Target, a VOC family protein from Planctomycetia (possibly one domain of it): MKKFAHYGAVSAEKKEGMFYLDSIKCWATDPSQDPNMIEYLYFEPDSPMIDLPVAKGGHIAYLVDDIDAKCADKKCFWPPMNVVPNIRIAFFTDENGVVTEYCQID
Binder, the starting nanobody, numbered straight along the chain: QVKLEESGGGLVQAGGSLRLSCAASGSTDSIYAMGWFRQAPGKEREFVADILRLYGVTYYADSVKGRFTIYRDNYKNTVYLQMNSLKPEDTAVYYCNARDPRTKEEYWGQGTQVTVSS

Co-folded model of the target and the binder:
């Protein structure tokens, strides 16, 4: 299973309504509350992702049912890791240069 | 510290509807999940519904699926439980729950009574 989740966009500043993802030091909005399904992301200067492609430009995200299998043939710049206890995420750049996220919800 | 305040409970006839609210205050920036549990007299607390702040994911107990809807208001840090087609077996104290992944802490409200009469 691979299903569209959201578009991610990098914000230059923290915005009202954002919540904090401590593991990646990033403030995020809830894309399900956005009319275009956009997740706005503000990465703190000391985020472990600050120098990675996901912190520099937009990305597309998909829900997947087996993130380890789906990422086995990918060059993930962020391997499958928990962002919160029951959600793992991974990032890679596809063959066309599109920054892509896979997300598994347990 | 996170404080949860439930409201919206009351007495309703079977087949009726109620909407519960849970307002979160305090250090809420890292709360990734909020939800509802319920406890009838002499019974164990049971899961009702959950909503995650990531990807809009919701979960429901089988006994309420199709009748109850959980949703949240990002700007108010408030979660709602819309309860439709209520049955007498839905009678319980409903508790709001919130979870913080950093501390592994769970936070609970004081509860709001829902009573469904025949």
């Amino acid at each position: 299973m691979k299903k569209f989740a959201h578009y991610g966009a990098v914000s230059a500043e923290k915005k009202e309504g954002m919540f904090y993802l401590d593991s990646i030091k990033c403030w995020a909005t809830d894309p399900s509350q956005d009319p275009n399904m956009i997740e706005y992301l503000y990465f703190e200067p000391d985020s472990p992702m600050i120098d990675l492609p996901v912190a520099k430009g937009g990305h597309i995200a998909y829900l997947v049912d087996d993130i380890d299998a789906k990422c086995a043939d990918k060059k993930c710049f962020w391997p499958p890791m928990n962002v919160v206890p029951n959600i793992r995420i991974a990032f890679f750049t596809d063959e066309n240069g599109v920054v892509t996220e896979y997300c598994q919800i347990d | 510290q996170v404080k949860l305040e439930e409201s919206g409970g009351g007495l309703v006839q079977a087949g009726g509807s109620l909407r519960l609210s849970c307002a979160a205050s305090g250090s809420t920036d890292s709360i990734y999940a909020m939800g509802w549990f319920r406890q009838a007299p002499g019974k164990e607390r049971e899961f009702v519904a959950d909503i995650l702040r990531l990807y809009g994911v919701t979960y429901y107990a089988d006994s309420v699926k199709g009748r109850f809807t959980i949703y949240r208001d990002n700007y108010k840090n408030t979660v709602y439980l819309q309860m439709n087609s209520l049955k007498p077996e839905d009678t319980a104290v409903y508790y709001c729950n919130a979870r913080d992944p950093r501390t592994k802490e769970e936070y609970w409200g004081q509860g709001t009574q829902v009573t469904v009469s025949s």

The site on the target is a mostly greasy surface of strand residues, F19, Y20, L21, V84, I87, C103 and I105, with H6 and W27 nearby. Polar and charged groups edge it: D22, D30, E39 and E101. The binder meets it with its three variable loops, CDR1 (around D29 to Y32), CDR2 (around L52 to Y59) and CDR3 (around P101 to K104).

Both the structures and the shifts in binding described here come from a prediction model, not from experiments. In each round, one or more mutations are made in the template, the best design so far.

### Round 1: Y55L

In the starting design, the binder's Y55 in CDR2 lay against the target's H6, I87, C103 and I105, and hydrogen-bonded to E101. Y55L trades this large aromatic residue for a smaller, purely greasy one.

The mutant was less likely to bind, by the model, so the template stayed as it was. L55 had no reliably placed position. Leucine's side chain cannot form the hydrogen bond to E101, which may be part of the cost.

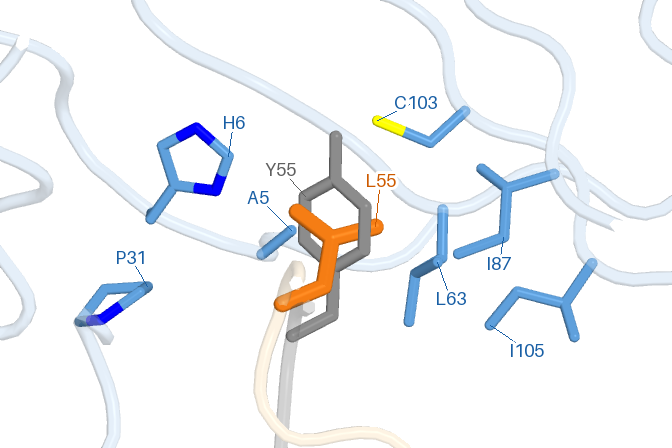
Y55L, with the old side chain in gray, the new one in orange and the target's H6, I87, C103 and I105 among the residues in blue. Only one of the repeated predictions is pictured each time, with dashes for its possible hydrogen bonds; a bond that most other predictions lack is treated as absent in the text.

### Round 2: Y32G + P101S

Y32 in CDR1 and P101 in CDR3 both packed against the target's V84 and P85. Y32G removes a side chain altogether, while P101S puts a small polar one in place of a rigid ring.

Computed binding went up by a large margin, and the double mutant became the template. The binder settled into a shifted pose. G32 made no lasting contact, but S101 hydrogen-bonded to the backbone of Y20. D29 gave up its backbone pairing with Y20 for a salt bridge with K14. Serine's ability to hydrogen-bond may have helped, though the two mutations were not separated.

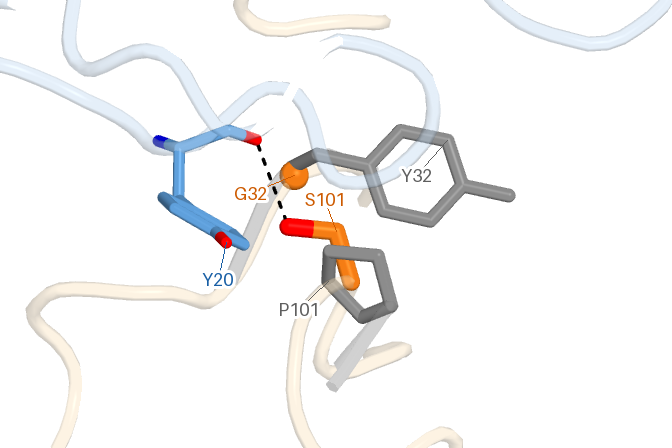
P101S and Y32G, with the old binder laid onto the new pose and the target's Y20 drawn.

### Round 3: L54T + Y55R + V57I

All three positions are in CDR2. In the template, L54 packed on F19, L21, V84 and I87, Y55 on H6 and C103, and V57 on I87 and I105.

This combination was expected to hurt, and the template was kept. R55 formed salt bridges with E39 and E101, yet T54 no longer reached F19 or L21, and I57 kept only I105. Elsewhere, S101 lost its bond to Y20, and R102 and K104 lost salt bridges with E44 and D22. The new charge pairs apparently did not make up for these losses, but no single mutation can be blamed.

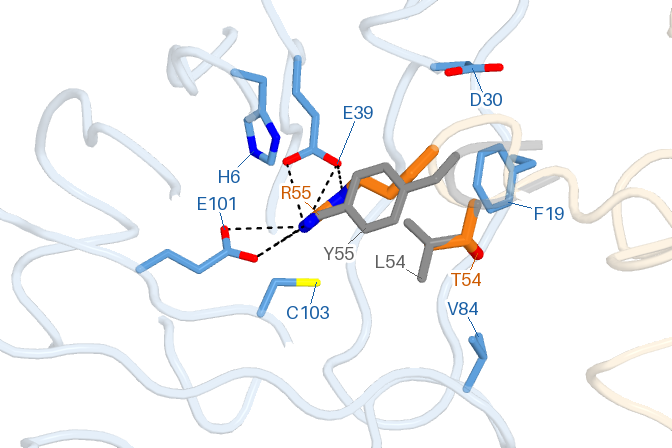
Y55R and L54T, near the target's F19, D30, E39, V84 and E101.

### Round 4: Y59W + R102K + K104R

Y59, late in CDR2, packed on N86. In CDR3, R102 packed on Y20 and paired with E44, while K104 paired with D22. The two CDR3 mutations keep the positive charge, and Y59W enlarges an aromatic side chain.

By the model, the triple mutant was far less likely to bind, and it was not carried forward. None of the three new residues could be placed with confidence, so the contacts do not explain the drop.

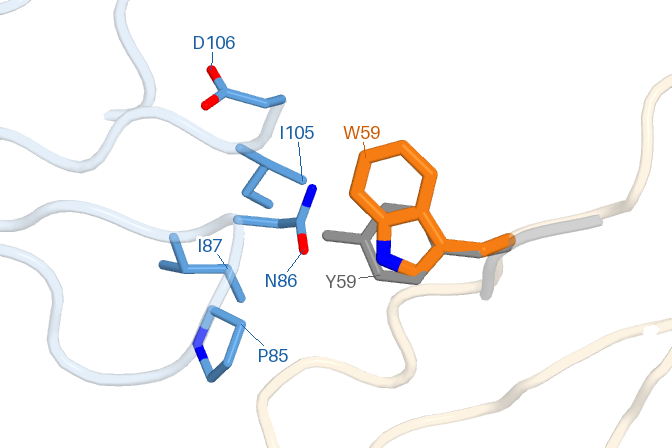
Y59W, with the target's P85, N86, I87, I105 and D106 drawn.

### Round 5: Y55L

The mutation from round 1 was now tried in the shifted pose, where Y55 packed on H6 and C103 and no longer bonded to E101.

Computed binding went down again, and the template did not change. L55 packed on I105 but lost touch with H6 and C103. In this pose, the smaller side chain probably covered too little of the target.

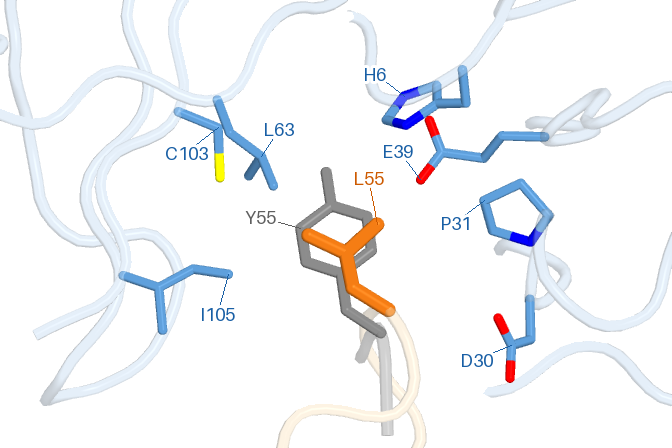
Y55L in the round 2 template, with the target's H6, C103 and I105 among the residues drawn.

### Round 6: G32Y + R53S + Y55L

G32 touched nothing steadily. R53 in CDR2 packed on F19 and hydrogen-bonded to the backbone of G17, and Y55 still packed on H6 and C103. The mutations restore the tyrosine at 32, shorten and neutralize residue 53, and put leucine at 55.

The model rated this design more likely to bind, and it became the template. The pose shifted again. Y32 packed on F19 and V84, and S53 packed on and hydrogen-bonded to D30. L55 reached I87, C103 and I105, while its backbone bonded to H6. D29 regained its backbone pairing with Y20. Since Y55L alone had lowered predicted binding in the previous template, its value here seems to depend on one or both partners.

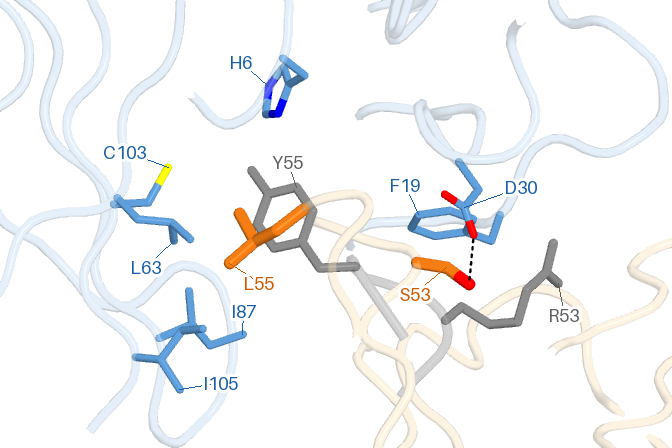
Y55L and R53S, near the target's H6, F19, D30, I87, C103 and I105.

### Round 7: D29F + S53R + L55Y

D29 paired with Y20 through its backbone and packed on W27. S53 held D30, and L55 sat among I87, C103 and I105. Two of the mutations restore the starting residues at 53 and 55, and the third adds an aromatic ring at 29.

The change was expected to hurt, so the template remained. F29 kept the backbone pairing and added packing on Y20, and Y55 recovered its hydrogen bond to E101. R53, however, touched only F19. Losing the hold on D30 may have contributed, but the three effects cannot be separated.

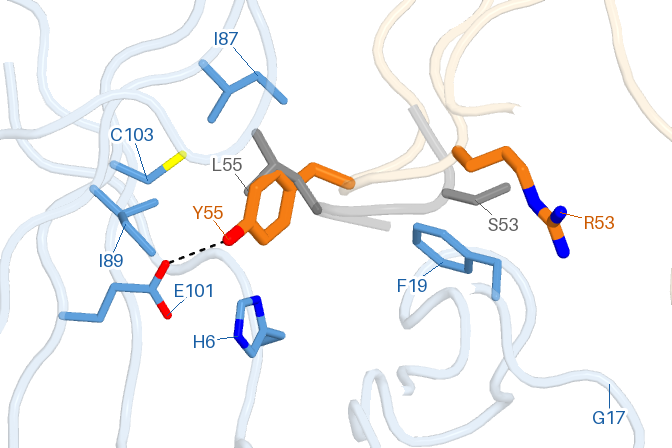
L55Y and S53R, near the target's H6, F19, I87, E101 and C103.

### Round 8: I31M

I31 in CDR1 made only glancing contact with F19. Methionine is also greasy, but longer and more flexible.

It was less likely to bind, by the model, and was not kept. M31 grazed F19 just as I31 had, so the contacts give no reason for the decline.

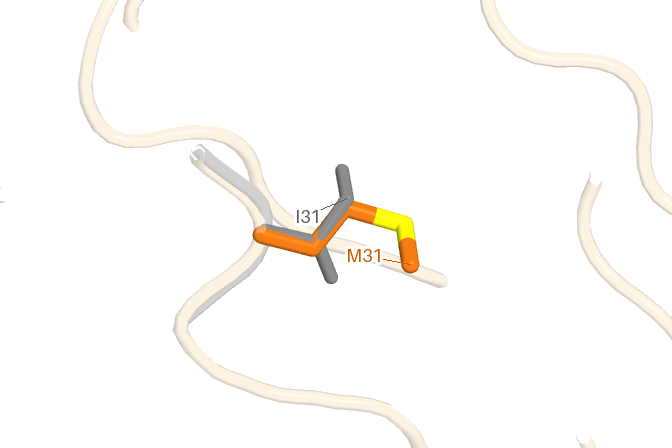
I31M, with no target residue close enough to be drawn.

### Round 9: Y59I

Y59 now packed on I105. Y59I replaces an aromatic ring and its hydroxyl with a compact, greasy side chain.

Computed binding went up, and the mutant became the template. I59 kept the same contact with I105. A purely greasy residue may simply suit this greasy neighbor better.

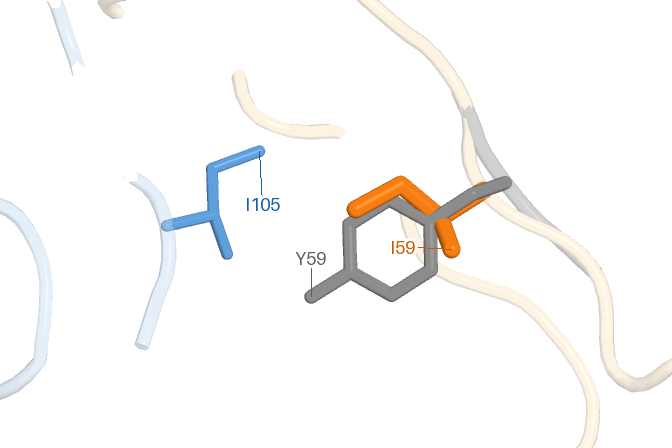
Y59I, beside the target's I105.

### Round 10: L54F + L55Y

L54 packed on F19, L21, V84 and I87. Its neighbor L55 covered I87, C103 and I105 and bonded to H6 through its backbone. Both mutations bring in larger aromatic residues.

The pair was expected to hurt badly, and the template stayed in place. F54 kept its contacts and added V83, and Y55 bonded to E101. But residue 55 lost I87, I105 and the backbone bond to H6, S53 let go of D30, and I59 left I105. The added bulk may have pushed neighboring residues out of place.

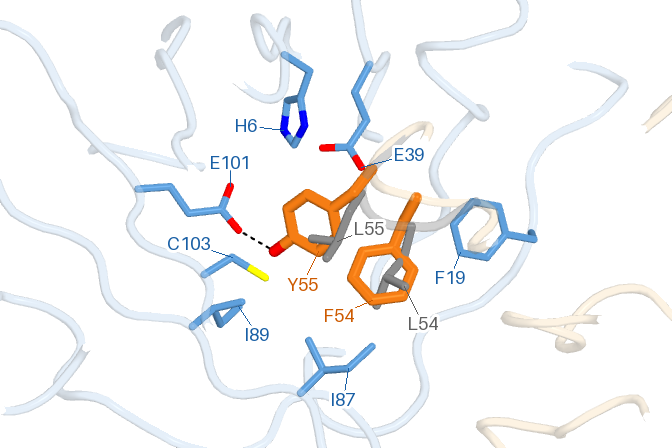
L54F and L55Y, near the target's H6, F19, I87, E101 and C103.

### Round 11: D29S + L54Y + L55Y

The same two leucines were changed, this time both to tyrosine, together with D29, which paired with Y20's backbone and packed on W27.

Computed binding fell sharply, and the template was retained. The model gave no dependable position for any of the three. L54Y would bring a polar hydroxyl toward a greasy patch, a plausible but unproven part of the problem.

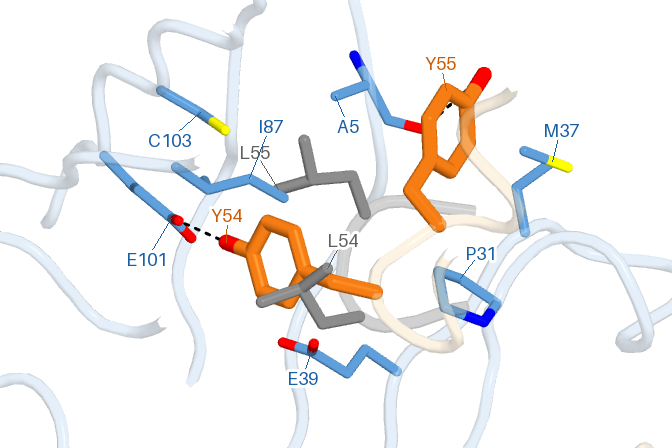
L55Y and L54Y, with the target's I87, E101 and C103 among the residues drawn.

### Round 12: L52F + S53P + G56D

L52 packed on I87 and I105, S53 held D30, and G56 lightly brushed D30, P31, S32 and M37. The mutations bring a larger ring, a rigid proline and a negative charge.

The model made this design far less likely to bind, and the template was unchanged. All three placements were uncertain. Proline's side chain cannot hydrogen-bond to D30 as serine's did, which may account for some of the loss.

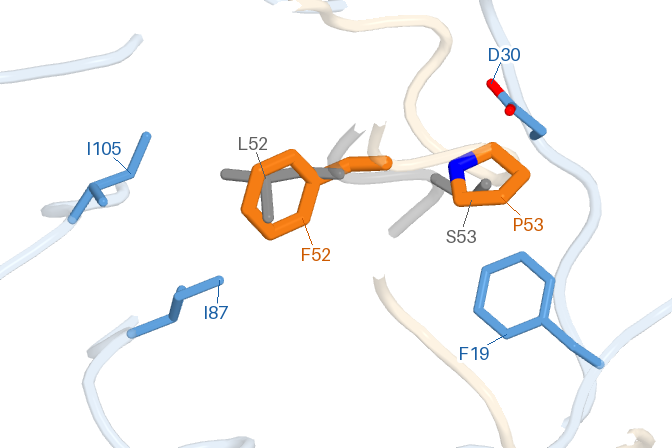
L52F and S53P, laid onto the earlier design's pose, near the target's F19, D30, I87 and I105.

### Round 13: Y32W

Y32 packed on F19 and V84. Tryptophan is larger and still aromatic.

This single mutation was expected to hurt badly, and it was dropped. W32 touched V84, P85, N86 and I87 but left F19. Meanwhile S53 lost its hydrogen bond to D30, L54 its packing on V84, and L55 its backbone bond to H6. The larger ring probably gained contacts at its neighbors' expense.

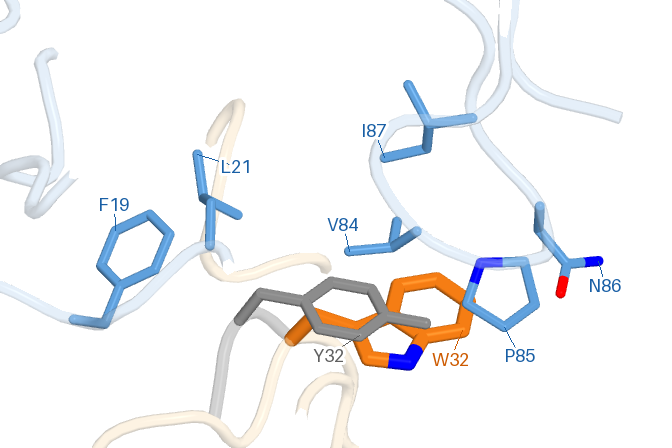
Y32W, with the target's F19, V84, P85, N86 and I87 among the residues drawn.

### Round 14: G56Q

G56 has no side chain and only skimmed D30, P31, S32 and M37. Glutamine adds a long polar one.

Computed binding dropped by a large margin, leaving the template as before. Q56 could not be placed reliably. There may be little room for a side chain here.

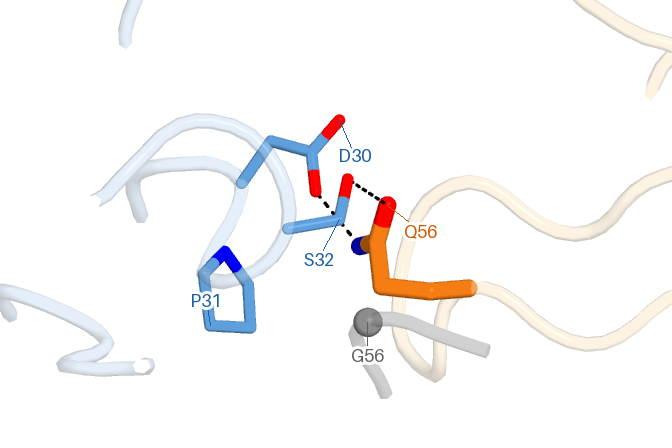
G56Q, near the target's D30, P31 and S32.

### Round 15: Y32W + L55I + S101R

Y32W returned with two companions. L55 packed on I87, C103 and I105, and S101 packed on L21 and hydrogen-bonded to the backbones of Y20 and D22.

By the model, the combination was far less likely to bind, and it was not adopted. No new side chain had a trustworthy position. Y32W alone had already caused a large drop, so this round says little about L55I or S101R.

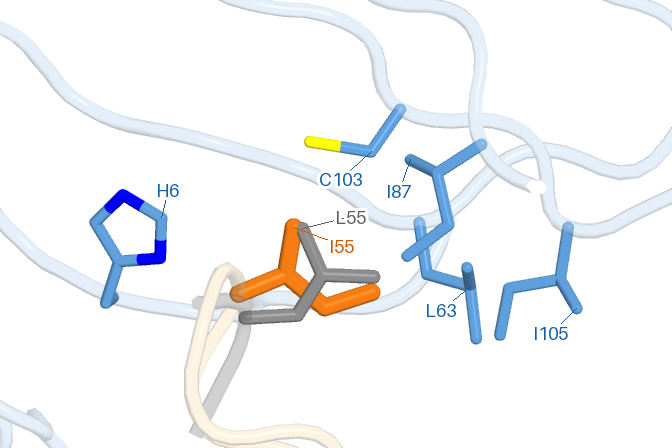
L55I, near the target's H6, L63, I87, C103 and I105.

### Round 16: D29Y

D29 still paired with Y20 through its backbone and packed on W27. Tyrosine replaces its charge with an aromatic ring.

Predicted binding was about the same, and the template was left alone. Y29 kept both contacts and also packed on Y20, while R102 lost its packing there. The gain and loss may roughly cancel.

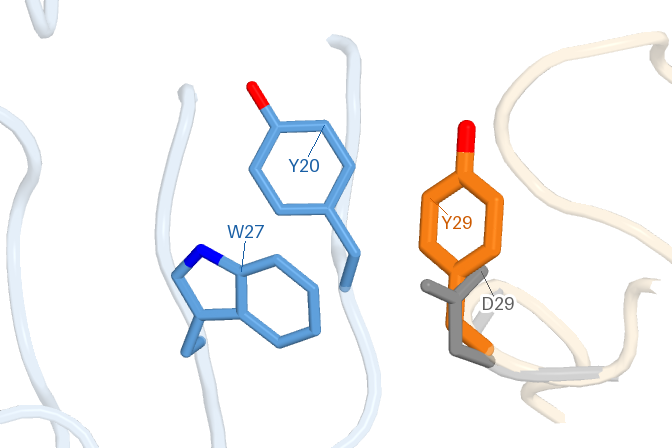
D29Y, beside the target's Y20 and W27.

### Round 17: S30M + L52W

S30 packed on Y20, and L52 on I87 and I105. Both mutations bring in larger side chains.

The pair was expected to hurt badly, and the template was not replaced. Neither residue had a clear position. Tryptophan may be too bulky for leucine's place, but S30M was not tested separately.

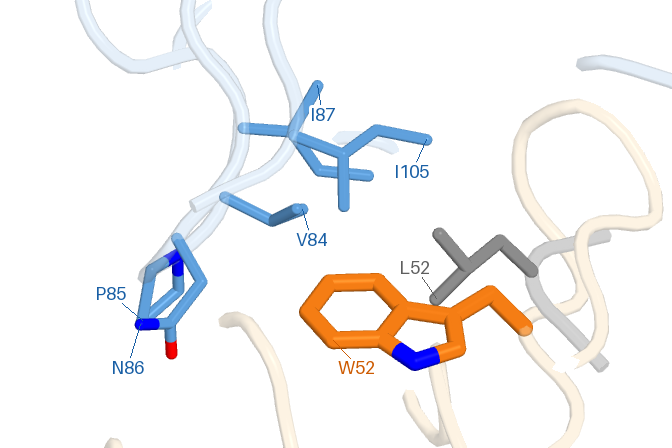
L52W, near the target's V84, P85, N86, I87 and I105.

### Round 18: G56N

G56 was changed once more, to asparagine, which is polar like glutamine but shorter.

Computed binding again fell far, and the template stood. N56 was clearly placed, packing on D30 and hydrogen-bonding to S32. But S53 lost its contacts with D30, and L54 its packing on V84. The new side chain seems to have disturbed its neighbors.

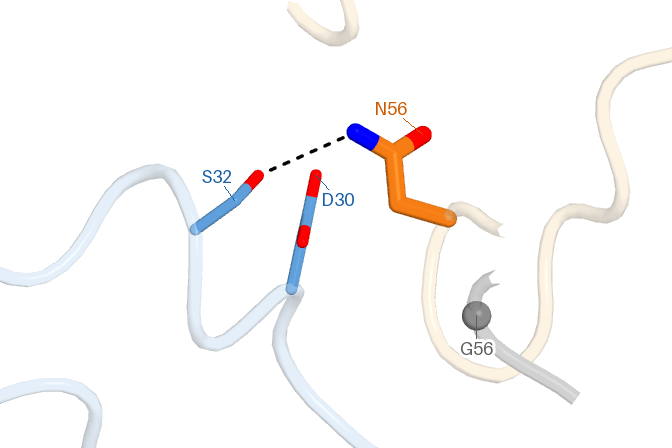
G56N, with the old binder laid onto the new pose and the target's D30 and S32 drawn.

### The final design

The best design overall is the template set in round 9. It differs from the start by R53S, Y55L, Y59I and P101S, with Y32 back in place, and is predicted to be far more likely to bind than the start.

Final binder: QVKLEESGGGLVQAGGSLRLSCAASGSTDSIYAMGWFRQAPGKEREFVADILSLLGVTIYADSVKGRFTIYRDNYKNTVYLQMNSLKPEDTAVYYCNARDSRTKEEYWGQGTQVTVSS

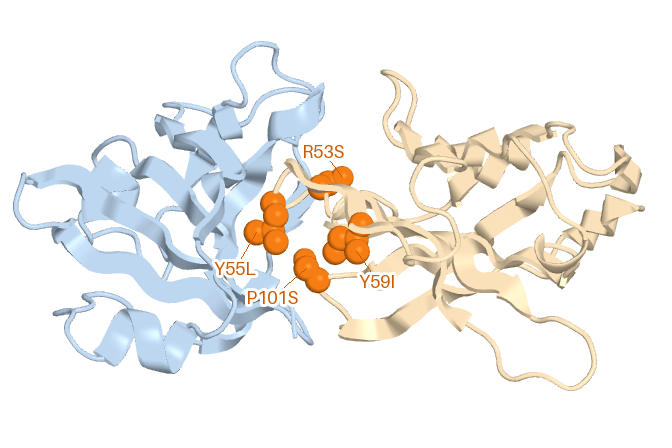
The whole final complex, with the target in pale blue, the binder in pale orange and the side chains that differ from the start as orange spheres.

### What this target wants from a binder

The predictions favor a compact, greasy CDR2 against F19, L21, V84, I87, C103 and I105. L52 and L54 fill this role, and every round that changed either one lowered predicted binding, though always alongside other mutations. Isoleucine at 59 suits I105, as a single mutation showed.

Position 55 depends on its surroundings. Leucine alone hurt in two earlier templates, but belonged to the improved combination with Y32 and S53. Going back to tyrosine came with losses each time, always in company.

Small polar residues appear to suit two spots: S53 beside D30, and S101 near the backbones of Y20 and D22. Neither was isolated. Y32 fits against F19 and V84, where tryptophan alone was much worse. Position 29 seems more tolerant: tyrosine made little difference, and its backbone pairing with Y20 survived.

Keep glycine at 56, since both single replacements were strongly unfavorable. Avoid extra bulk that unsettles the contacts with D30, H6 and V84, and do not count on a new hydrogen bond or salt bridge to repay lost greasy packing. Even I31, which hardly meets the target, was better left alone in the predictions.